The target was a cysteine rich repeat-containing protein from Gammaproteobacteria, or possibly a single domain of it.

Target sequence: MQLAKTATKILCTSLLSFGLIACSGHDPVPESKCGEVVKHAQKVLGAMAPSAGELMSQCKAADDSARGCVMAATKKGALAQCL

Starting minibinder sequence: SAEEREDSRIFLRLLRAAIRARGDDDGDDRALLREAERRFEAERGAMPERTVRSMERNLRRMRERIAA

Predicted complex (target, then binder):
């Protein structure tokens, strides 16, 4: 189980690696789309989901980037990290 | 209300910690619930009573959904 570290050496070959953090591929999502964001969060979290009202409150308080992160997440862990 | 949002944030943080501890994103929901319950019991002494009631309500709802 020690294969995860092997790829680390190749990431330093490019001079442009430094400062690039936008490889997640999630677009910002406006607050007006929180209905869709909450539905997606409920689907991903399943039985673990807070109430719809709690999710809506969190969605409205989030910034556009966080909402986009949620929409891009397909796993509970990934979605939880957006928050 | 601001208190409800704070309680929701605490619950989401609790869930995040439980998911990370299990490494089980799409796996056994019952195991995730048990881990969340363990973490809640460890932290409840530092929580306001309102927050404790909120966490208990959320965990009970999750248990009911998993049992159904």
């Amino acid at each position: 189980m020690q294969l995860a570290k092997t790829a680390t050496k190749i990431l330093c070959t490019s001079l442009l690696s430094f400062g690039l953090i936008a490889c997640s591929g999630h677009d910002p999502v406006p607050e007006s789309k929180c209905g869709e964001v909450v539905k997606h969060a409920q689907k991903v979290l399943g039985a673990m989901a807070p109430s719809a009202g709690e999710l809506m409150s969190q969605c409205k308080a989030a910034d556009d980037s966080a909402r986009g992160c949620v929409m891009a997440a397909t796993k509970k862990g990934a979605l939880a990290q957006c928050l | 209300s601001a208190e409800e949002r704070e309680d929701s944030r605490i619950f989401l943080r609790l869930l995040r910690a439980a998911i990370r501890a299990r490494g089980d994103d799409d796996g056994d929901d019952r195991a995730l619930l048990r881990e969340a319950e363990r973490r809640f019991e460890a932290e409840r002494g530092a929580m306001p009573e309102r927050t404790v009631r909120s966490m208990e309500r959320n965990l009970r709802r999750m248990r009911e959904r998993i049992a159904a």

Each effect reported here, like each structure, rests on computer prediction rather than measurement.

The first trial made the swap D24G in a binder loop, where the aspartate had no steady contact with the target. Predicted affinity improved, and the variant became the running best. The glycine made no steady contact either, but in the binder's first helix E4 gained a hydrogen bond to target S57, while R5 packed against target Q58 and S8 hydrogen-bonded to it. Glycine permits backbone angles that other residues disfavor, so a more relaxed loop may have let the helix settle differently.

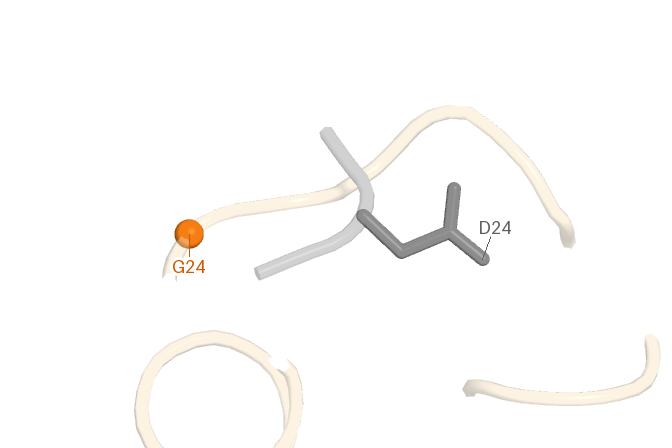
D24G, with the old binder laid onto the new pose, the old side chain gray and the new orange; target residues, blue in close-ups, are too distant to be drawn here. Each close-up shows one of several predicted models, with close polar atoms joined by dashes; the text counts only contacts that most of the models share.

Trial 2 introduced S1R at the binder's amino terminus, where the serine grazed target S57. Set against the running best, the variant was a weaker predicted binder, and S1 stayed. The arginine also only grazed S57, so the contacts did not explain the loss.

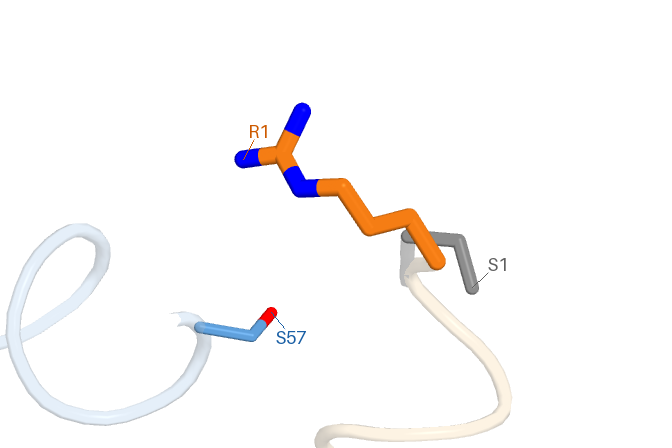
The binder swap S1R beside target S57.

Trial 3 made L32A in the binder's second helix, where the leucine had only marginal contact with target M48 and K76. Modelled binding came out stronger than for the running best, and the swap was kept. Though smaller, the alanine packed against M48. The first helix adjusted too: binder L15 met target P50, L12 met target Q58, and R5 traded its packing on target S57 and Q58 for a backbone hydrogen bond with Q58. Binder E4 lost its bond to S57. Removing bulk probably let the binder seat itself better around the methionine.

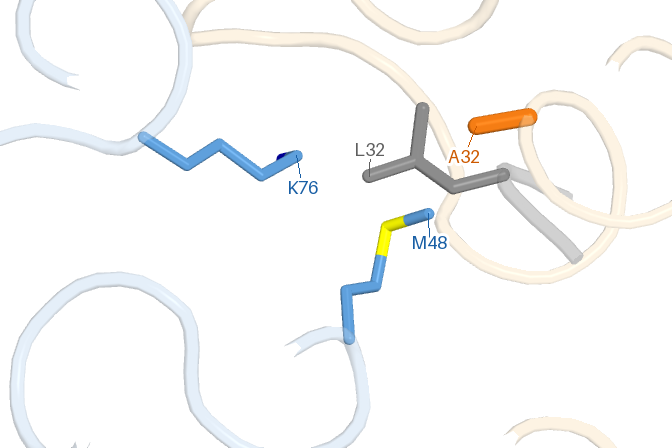
The binder swap L32A with target M48 and K76.

Trial 4 turned to E4R in the binder's first helix, where the glutamate now had no lasting target contact. The swap helped predicted binding and was carried forward. The arginine found no steady partner, so the contacts left the gain unexplained. Reversing a charge can alter longer-range electrostatics or interactions within a helix, and either might have contributed.

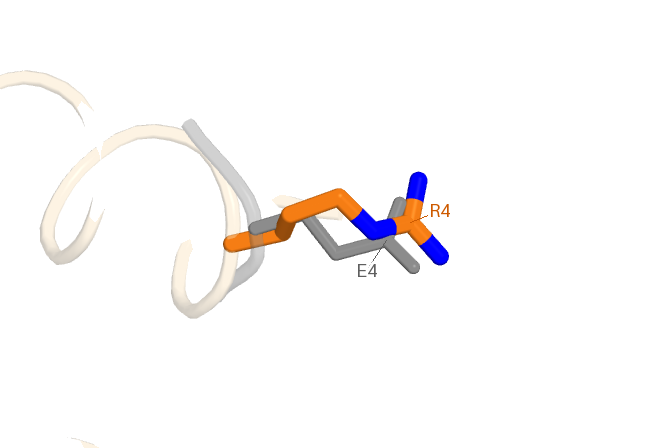
The binder swap E4R, with no target residue near enough to be drawn.

Trial 5 placed N58L in the binder's third helix, where the asparagine hydrogen-bonded to target E54. Predicted affinity fell sharply, and the swap was discarded. The variant could not be placed on the target with confidence, leaving its contacts unknown. Leucine has no side-chain hydrogen bond donor, and putting it beside a carboxylate plausibly deprived that charge of a polar partner.

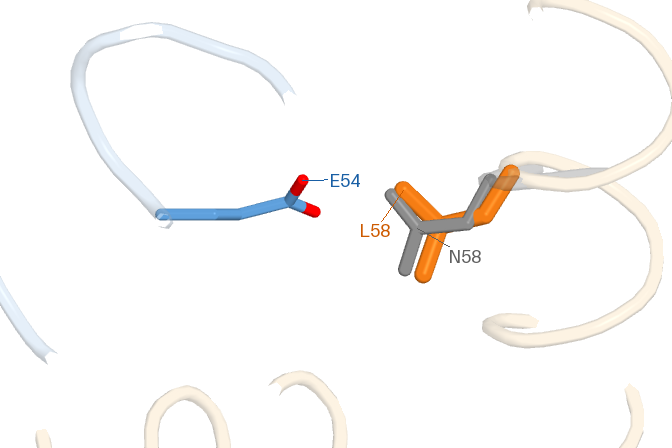
The binder swap N58L beside target E54.

Trial 6 made D29S in the binder's second helix. The aspartate had rested against target M48 and formed a salt bridge with target K76. The variant was predicted to be a far weaker binder than the running best, so D29 remained. No reliable arrangement of the complex emerged. A short, neutral serine cannot form the salt bridge, which suggested that this charge pair helped to locate the binder.

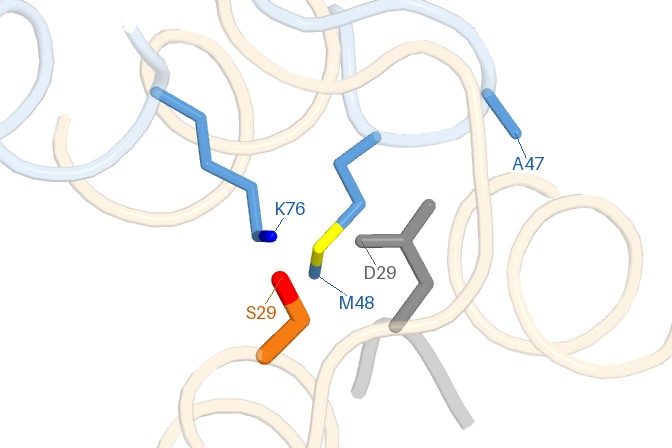
The D29S variant laid onto the earlier design's pose, with target A47, M48 and K76.

Trial 7 introduced R20L in the binder's first helix, where the arginine only brushed target Q81. Computed binding came out stronger, and the swap joined D24G/L32A/E4R in the running best. The leucine lay against target G77, A80 and Q81. Nearby, binder R16 shifted its packing from A80 to Q81 and gained hydrogen bonds to the backbone of both. Glycine and alanine leave a shallow surface on a helix, and leucine probably covered it better than a flexible, charged side chain had.

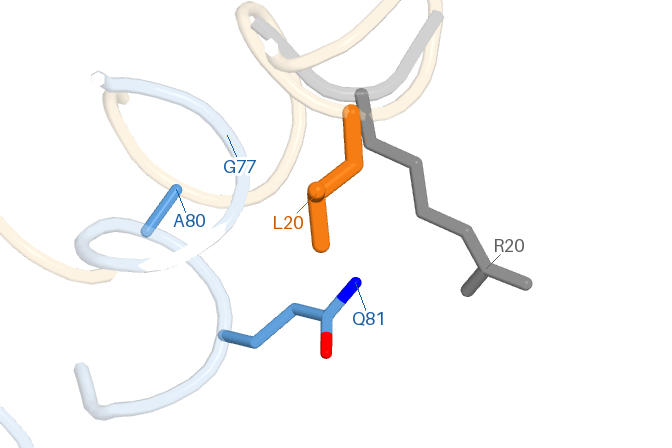
The binder swap R20L with target G77, A80 and Q81.

Trial 8 concerned L12M in the binder's first helix, where the leucine sat among target P50, Q58 and L83. The swap hurt predicted binding and was dropped. Methionine kept P50 and Q58 and reached target E54 and L55, but no longer met L83. Touching additional residues thus brought no benefit. The branched leucine may have fitted the site more snugly, with less flexibility to give up on binding.

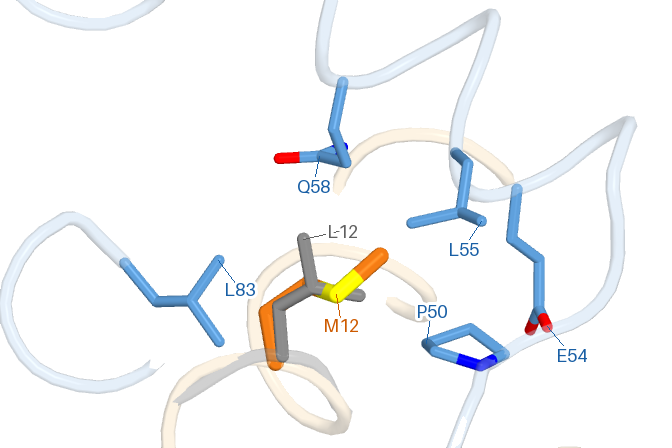
The binder swap L12M among target P50, E54, L55, Q58 and L83.

Trial 9 returned to binder position 20 with L20K, replacing the leucine that covered target G77, A80 and Q81. Predicted affinity was reduced, and L20 was retained. The lysine held no steady contact, and binder R16 lost its bonds to the backbone of target A80 and Q81 and its packing on target L83, while regaining packing on A80. Both lysine and arginine had now fared worse than leucine, pointing to a preference for a nonpolar side chain over this patch.

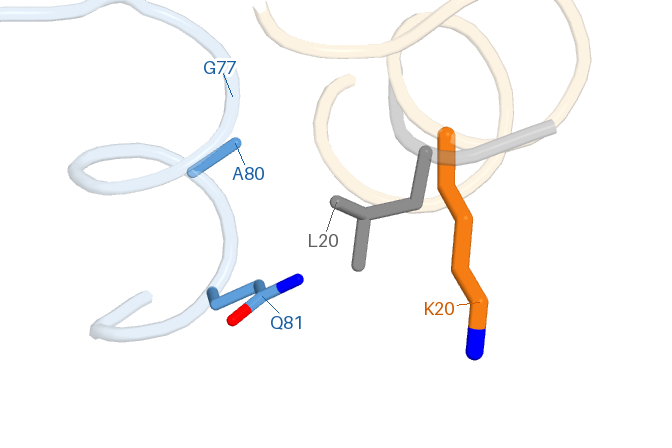
The binder swap L20K with target G77, A80 and Q81.

Trial 10 made S8A in the binder's first helix, where the serine lay against target E54 and Q58. The variant was a roughly equivalent predicted binder, and the running best kept S8. Alanine preserved both contacts, although binder I66 lost touch with target A47. The serine hydroxyl apparently contributed little at this stage.

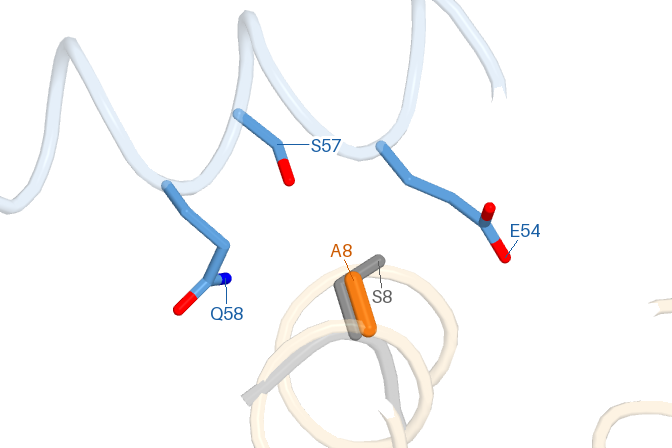
The binder swap S8A with target E54, S57 and Q58.

Trial 11 replaced the same serine, still against target E54 and Q58, through S8L. Modelled binding came out weaker than for the running best, and the swap was set aside. Leucine touched only E54. Binder R5 lost its backbone hydrogen bond with Q58 and binder L15 left target P50, though binder R16 and D25 gained contacts with target A80 and K76, respectively. Since alanine had been tolerated, the likely difficulty was size, with leucine nudging the helix out of position.

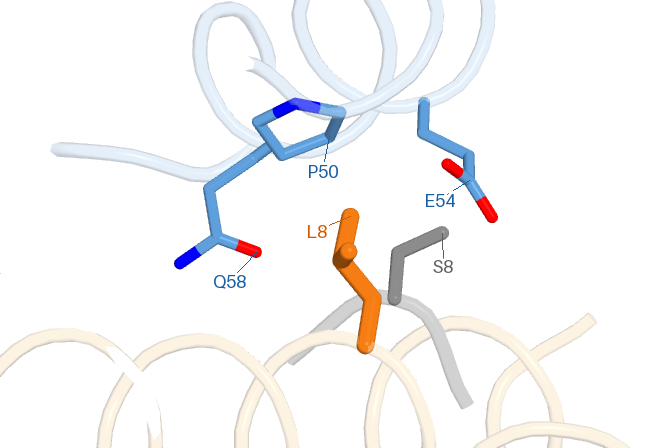
The binder swap S8L with target P50, E54 and Q58.

Trial 12 took up F11L in the binder's first helix, where the phenylalanine rested on target P50. The swap left predicted binding essentially unchanged and was not adopted. Leucine also rested on P50. Elsewhere, binder G24 gained a backbone hydrogen bond with target K76, while binder L12 and R16 stopped packing against target P50 and Q81, respectively. The proline seemed to accept an aliphatic partner as readily as an aromatic one.

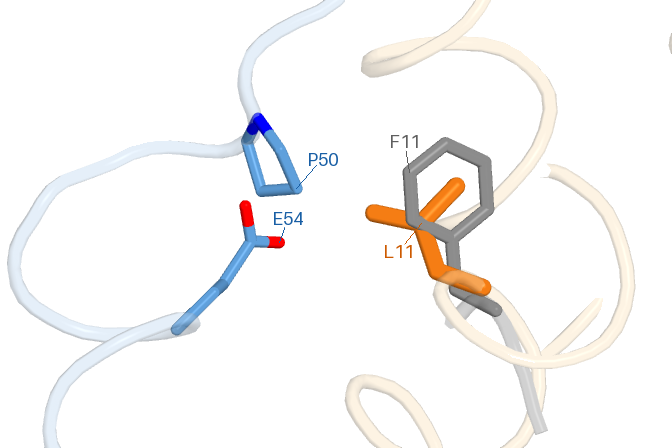
The binder swap F11L beside target P50 and E54.

Trial 13 made R16I in the binder's first helix. The arginine had hydrogen-bonded to the backbone of target A80, Q81 and L83, and packed against the latter two. Predicted affinity was greatly reduced, so R16 stayed. Isoleucine touched A80 and L83 without any of those bonds. Farther along the helix, binder S8 lost target Q58, and binder F11 and L12 lost target P50. Carbonyls at the end of a helix lack their usual partners, and those at the target's terminus probably needed a donor that isoleucine could not supply.

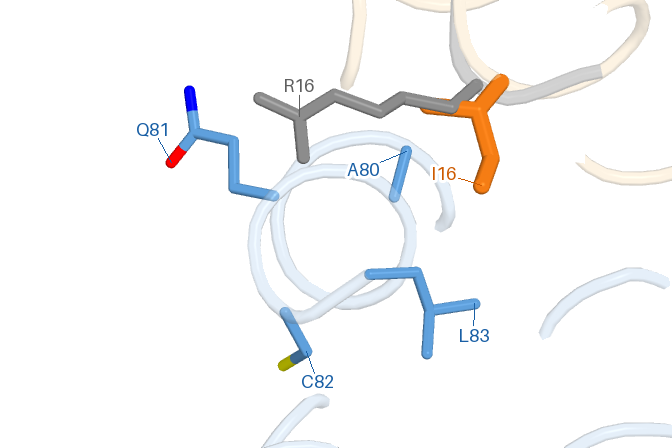
The binder swap R16I with target A80, Q81, C82 and L83.

Trial 14 applied R16K to that same arginine, with its bonds to the backbone of target A80, Q81 and L83. Set against the running best, the variant was predicted to bind about equally well, and the arginine was left in place. Lysine kept only the packing and backbone hydrogen bond with L83. A long, positively charged donor reaching the target's terminal residue therefore appeared sufficient, even without arginine's wider network.

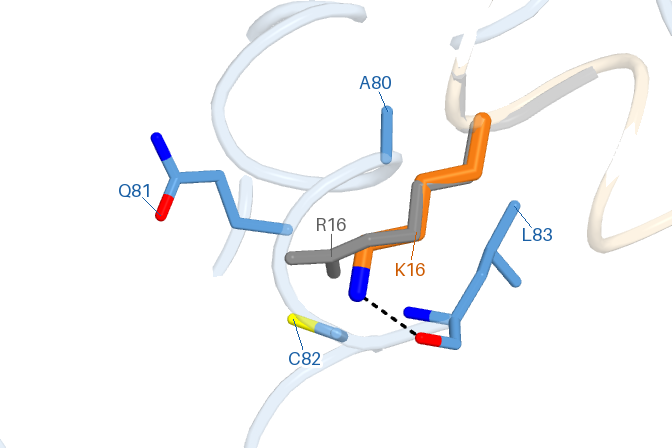
The binder swap R16K with target A80, Q81, C82 and L83.

Trial 15 introduced D25S in the loop after the binder's first helix. The aspartate had touched target K75 and G77 and hydrogen-bonded to the backbone of target G77 and A78. Computed binding came out weaker than for the running best, and the swap was rejected. Serine made no lasting contact. Binder G27 also lost its backbone bond with target K76, and binder R16 and L20 lost packing on target Q81 and G77, respectively. The carboxylate had probably capped the exposed amide groups at the start of this target helix, a job for which serine may have lacked the reach and charge.

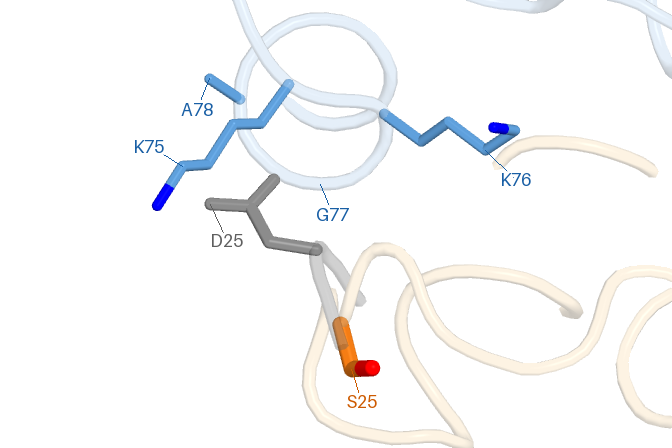
The binder swap D25S with target K75, K76, G77 and A78.

Trial 16 turned to I19Q in the binder's first helix, where the isoleucine nestled among target M48, K76 and A80. The swap badly hurt predicted binding and was not kept. Glutamine retained K76 and A80 but lost M48, while binder R16 parted from target Q81 and binder L20 from target G77. A polar amide was likely a poor match for this largely nonpolar site, and the disturbance seemed to spread to its neighbors.

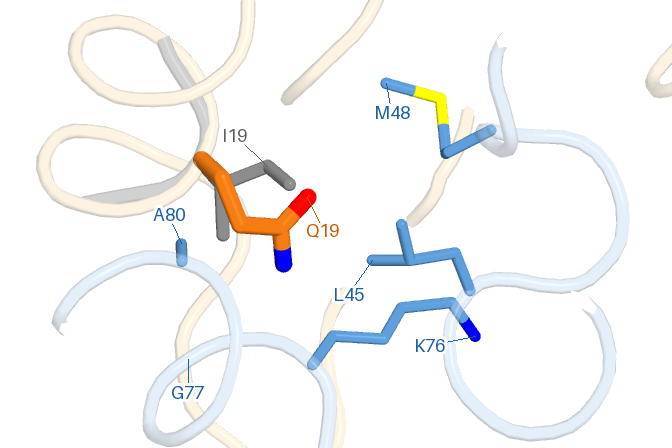
The binder swap I19Q among target L45, M48, K76, G77 and A80.

Trial 17 made L15K a turn earlier in the same binder helix, where the leucine contacted target P50. Predicted affinity dropped steeply, and L15 remained. The modelled complex was too uncertain for contacts to be assigned. A plausible cause was the cost of stripping water from a charged lysine and pressing it against a nonpolar surface.

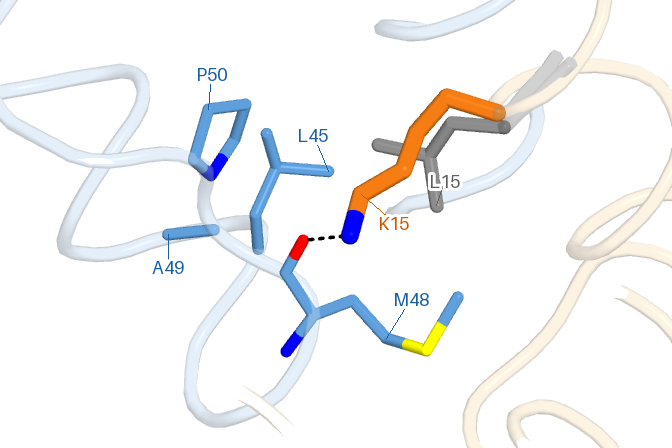
The binder swap L15K with target L45, M48, A49 and P50.

Trial 18 used R16H to replace the binder arginine that bonded to the backbone of target A80, Q81 and L83. The variant was a far weaker predicted binder than the running best and was discarded. Like isoleucine, histidine packed against A80 and L83 without hydrogen-bonding to them. New contacts from binder R9 to target Q58 and from binder R65 to the backbone of target A47 did not compensate. Histidine can donate a hydrogen bond, but it is shorter than lysine or arginine and usually neutral, so reach, charge or both probably mattered.

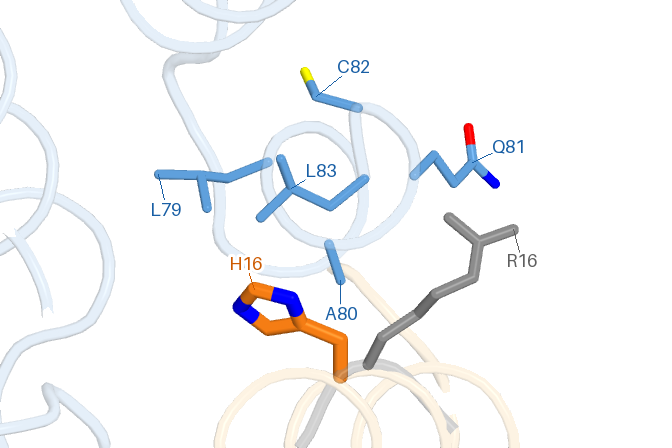
The binder swap R16H with target L79, A80, Q81, C82 and L83.

Trial 19 made F11K, replacing the binder phenylalanine that lay on target P50. Modelled binding came out much weaker than for the running best, and F11 stayed. The lysine left P50 and formed a salt bridge with target E54. Binder I19 lost target M48, and binder R16 lost its hold on target Q81 while gaining packing on A80. Because leucine had been tolerated here, the loss of nonpolar cover over the proline probably outweighed the new charge pair.

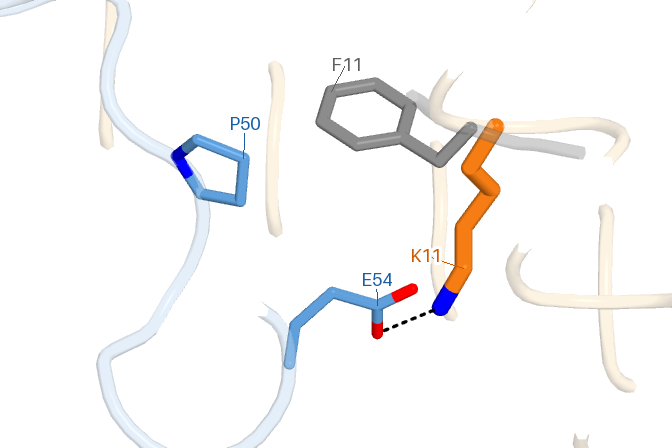
The binder swap F11K beside target P50 and E54.

The best design overall was the one reached in trial 7, carrying E4R/R20L/D24G/L32A. It was predicted to bind far more strongly than the starting design, and its interface was modelled with confidence.

Final sequence: SAERREDSRIFLRLLRAAILARGGDDGDDRAALREAERRFEAERGAMPERTVRSMERNLRRMRERIAA

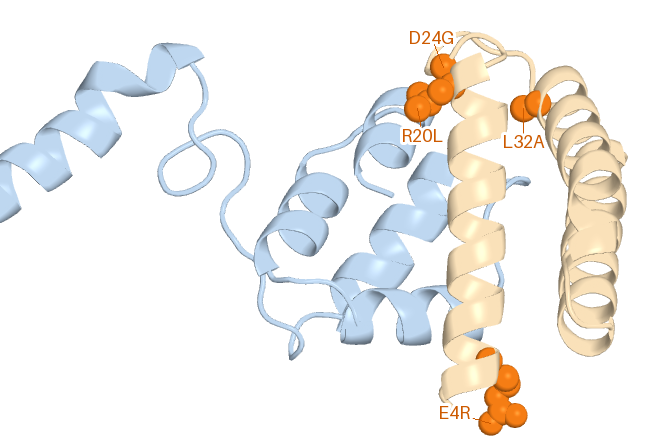
The whole final complex, with the target pale blue, the binder pale orange and the side chains that differ from the start as orange spheres.

Against this target, the predictions favored a nonpolar face on the binder's first helix. Binder F11, L12 and L15 gathered around target P50, I19 reached target M48, K76 and A80, and L20 covered target G77, A80 and Q81. Leucine served about as well as phenylalanine at position 11, whereas lysine at 11, 15 or 20, glutamine at 19 and methionine at 12 were all disfavored. Small residues were preferred over leucine at two other binder sites: serine or alanine at 8, facing target E54 and Q58, and alanine at 32, facing target M48.

Around that face, the predictions favored specific polar partners. These were arginine or lysine at binder position 16 for the backbone at the target's end, aspartate at 25 for the backbone of target G77 and A78, aspartate at 29 for target K76, and asparagine at 58 for target E54. Glycine at binder position 24, arginine at 4 and serine at 1 were also preferred to the alternatives tried, though direct contacts did not show why. The changes to avoid, on these predictions, were putting charged or polar groups into the nonpolar face, crowding the small sites, and replacing the polar anchors with side chains unable to make their bonds.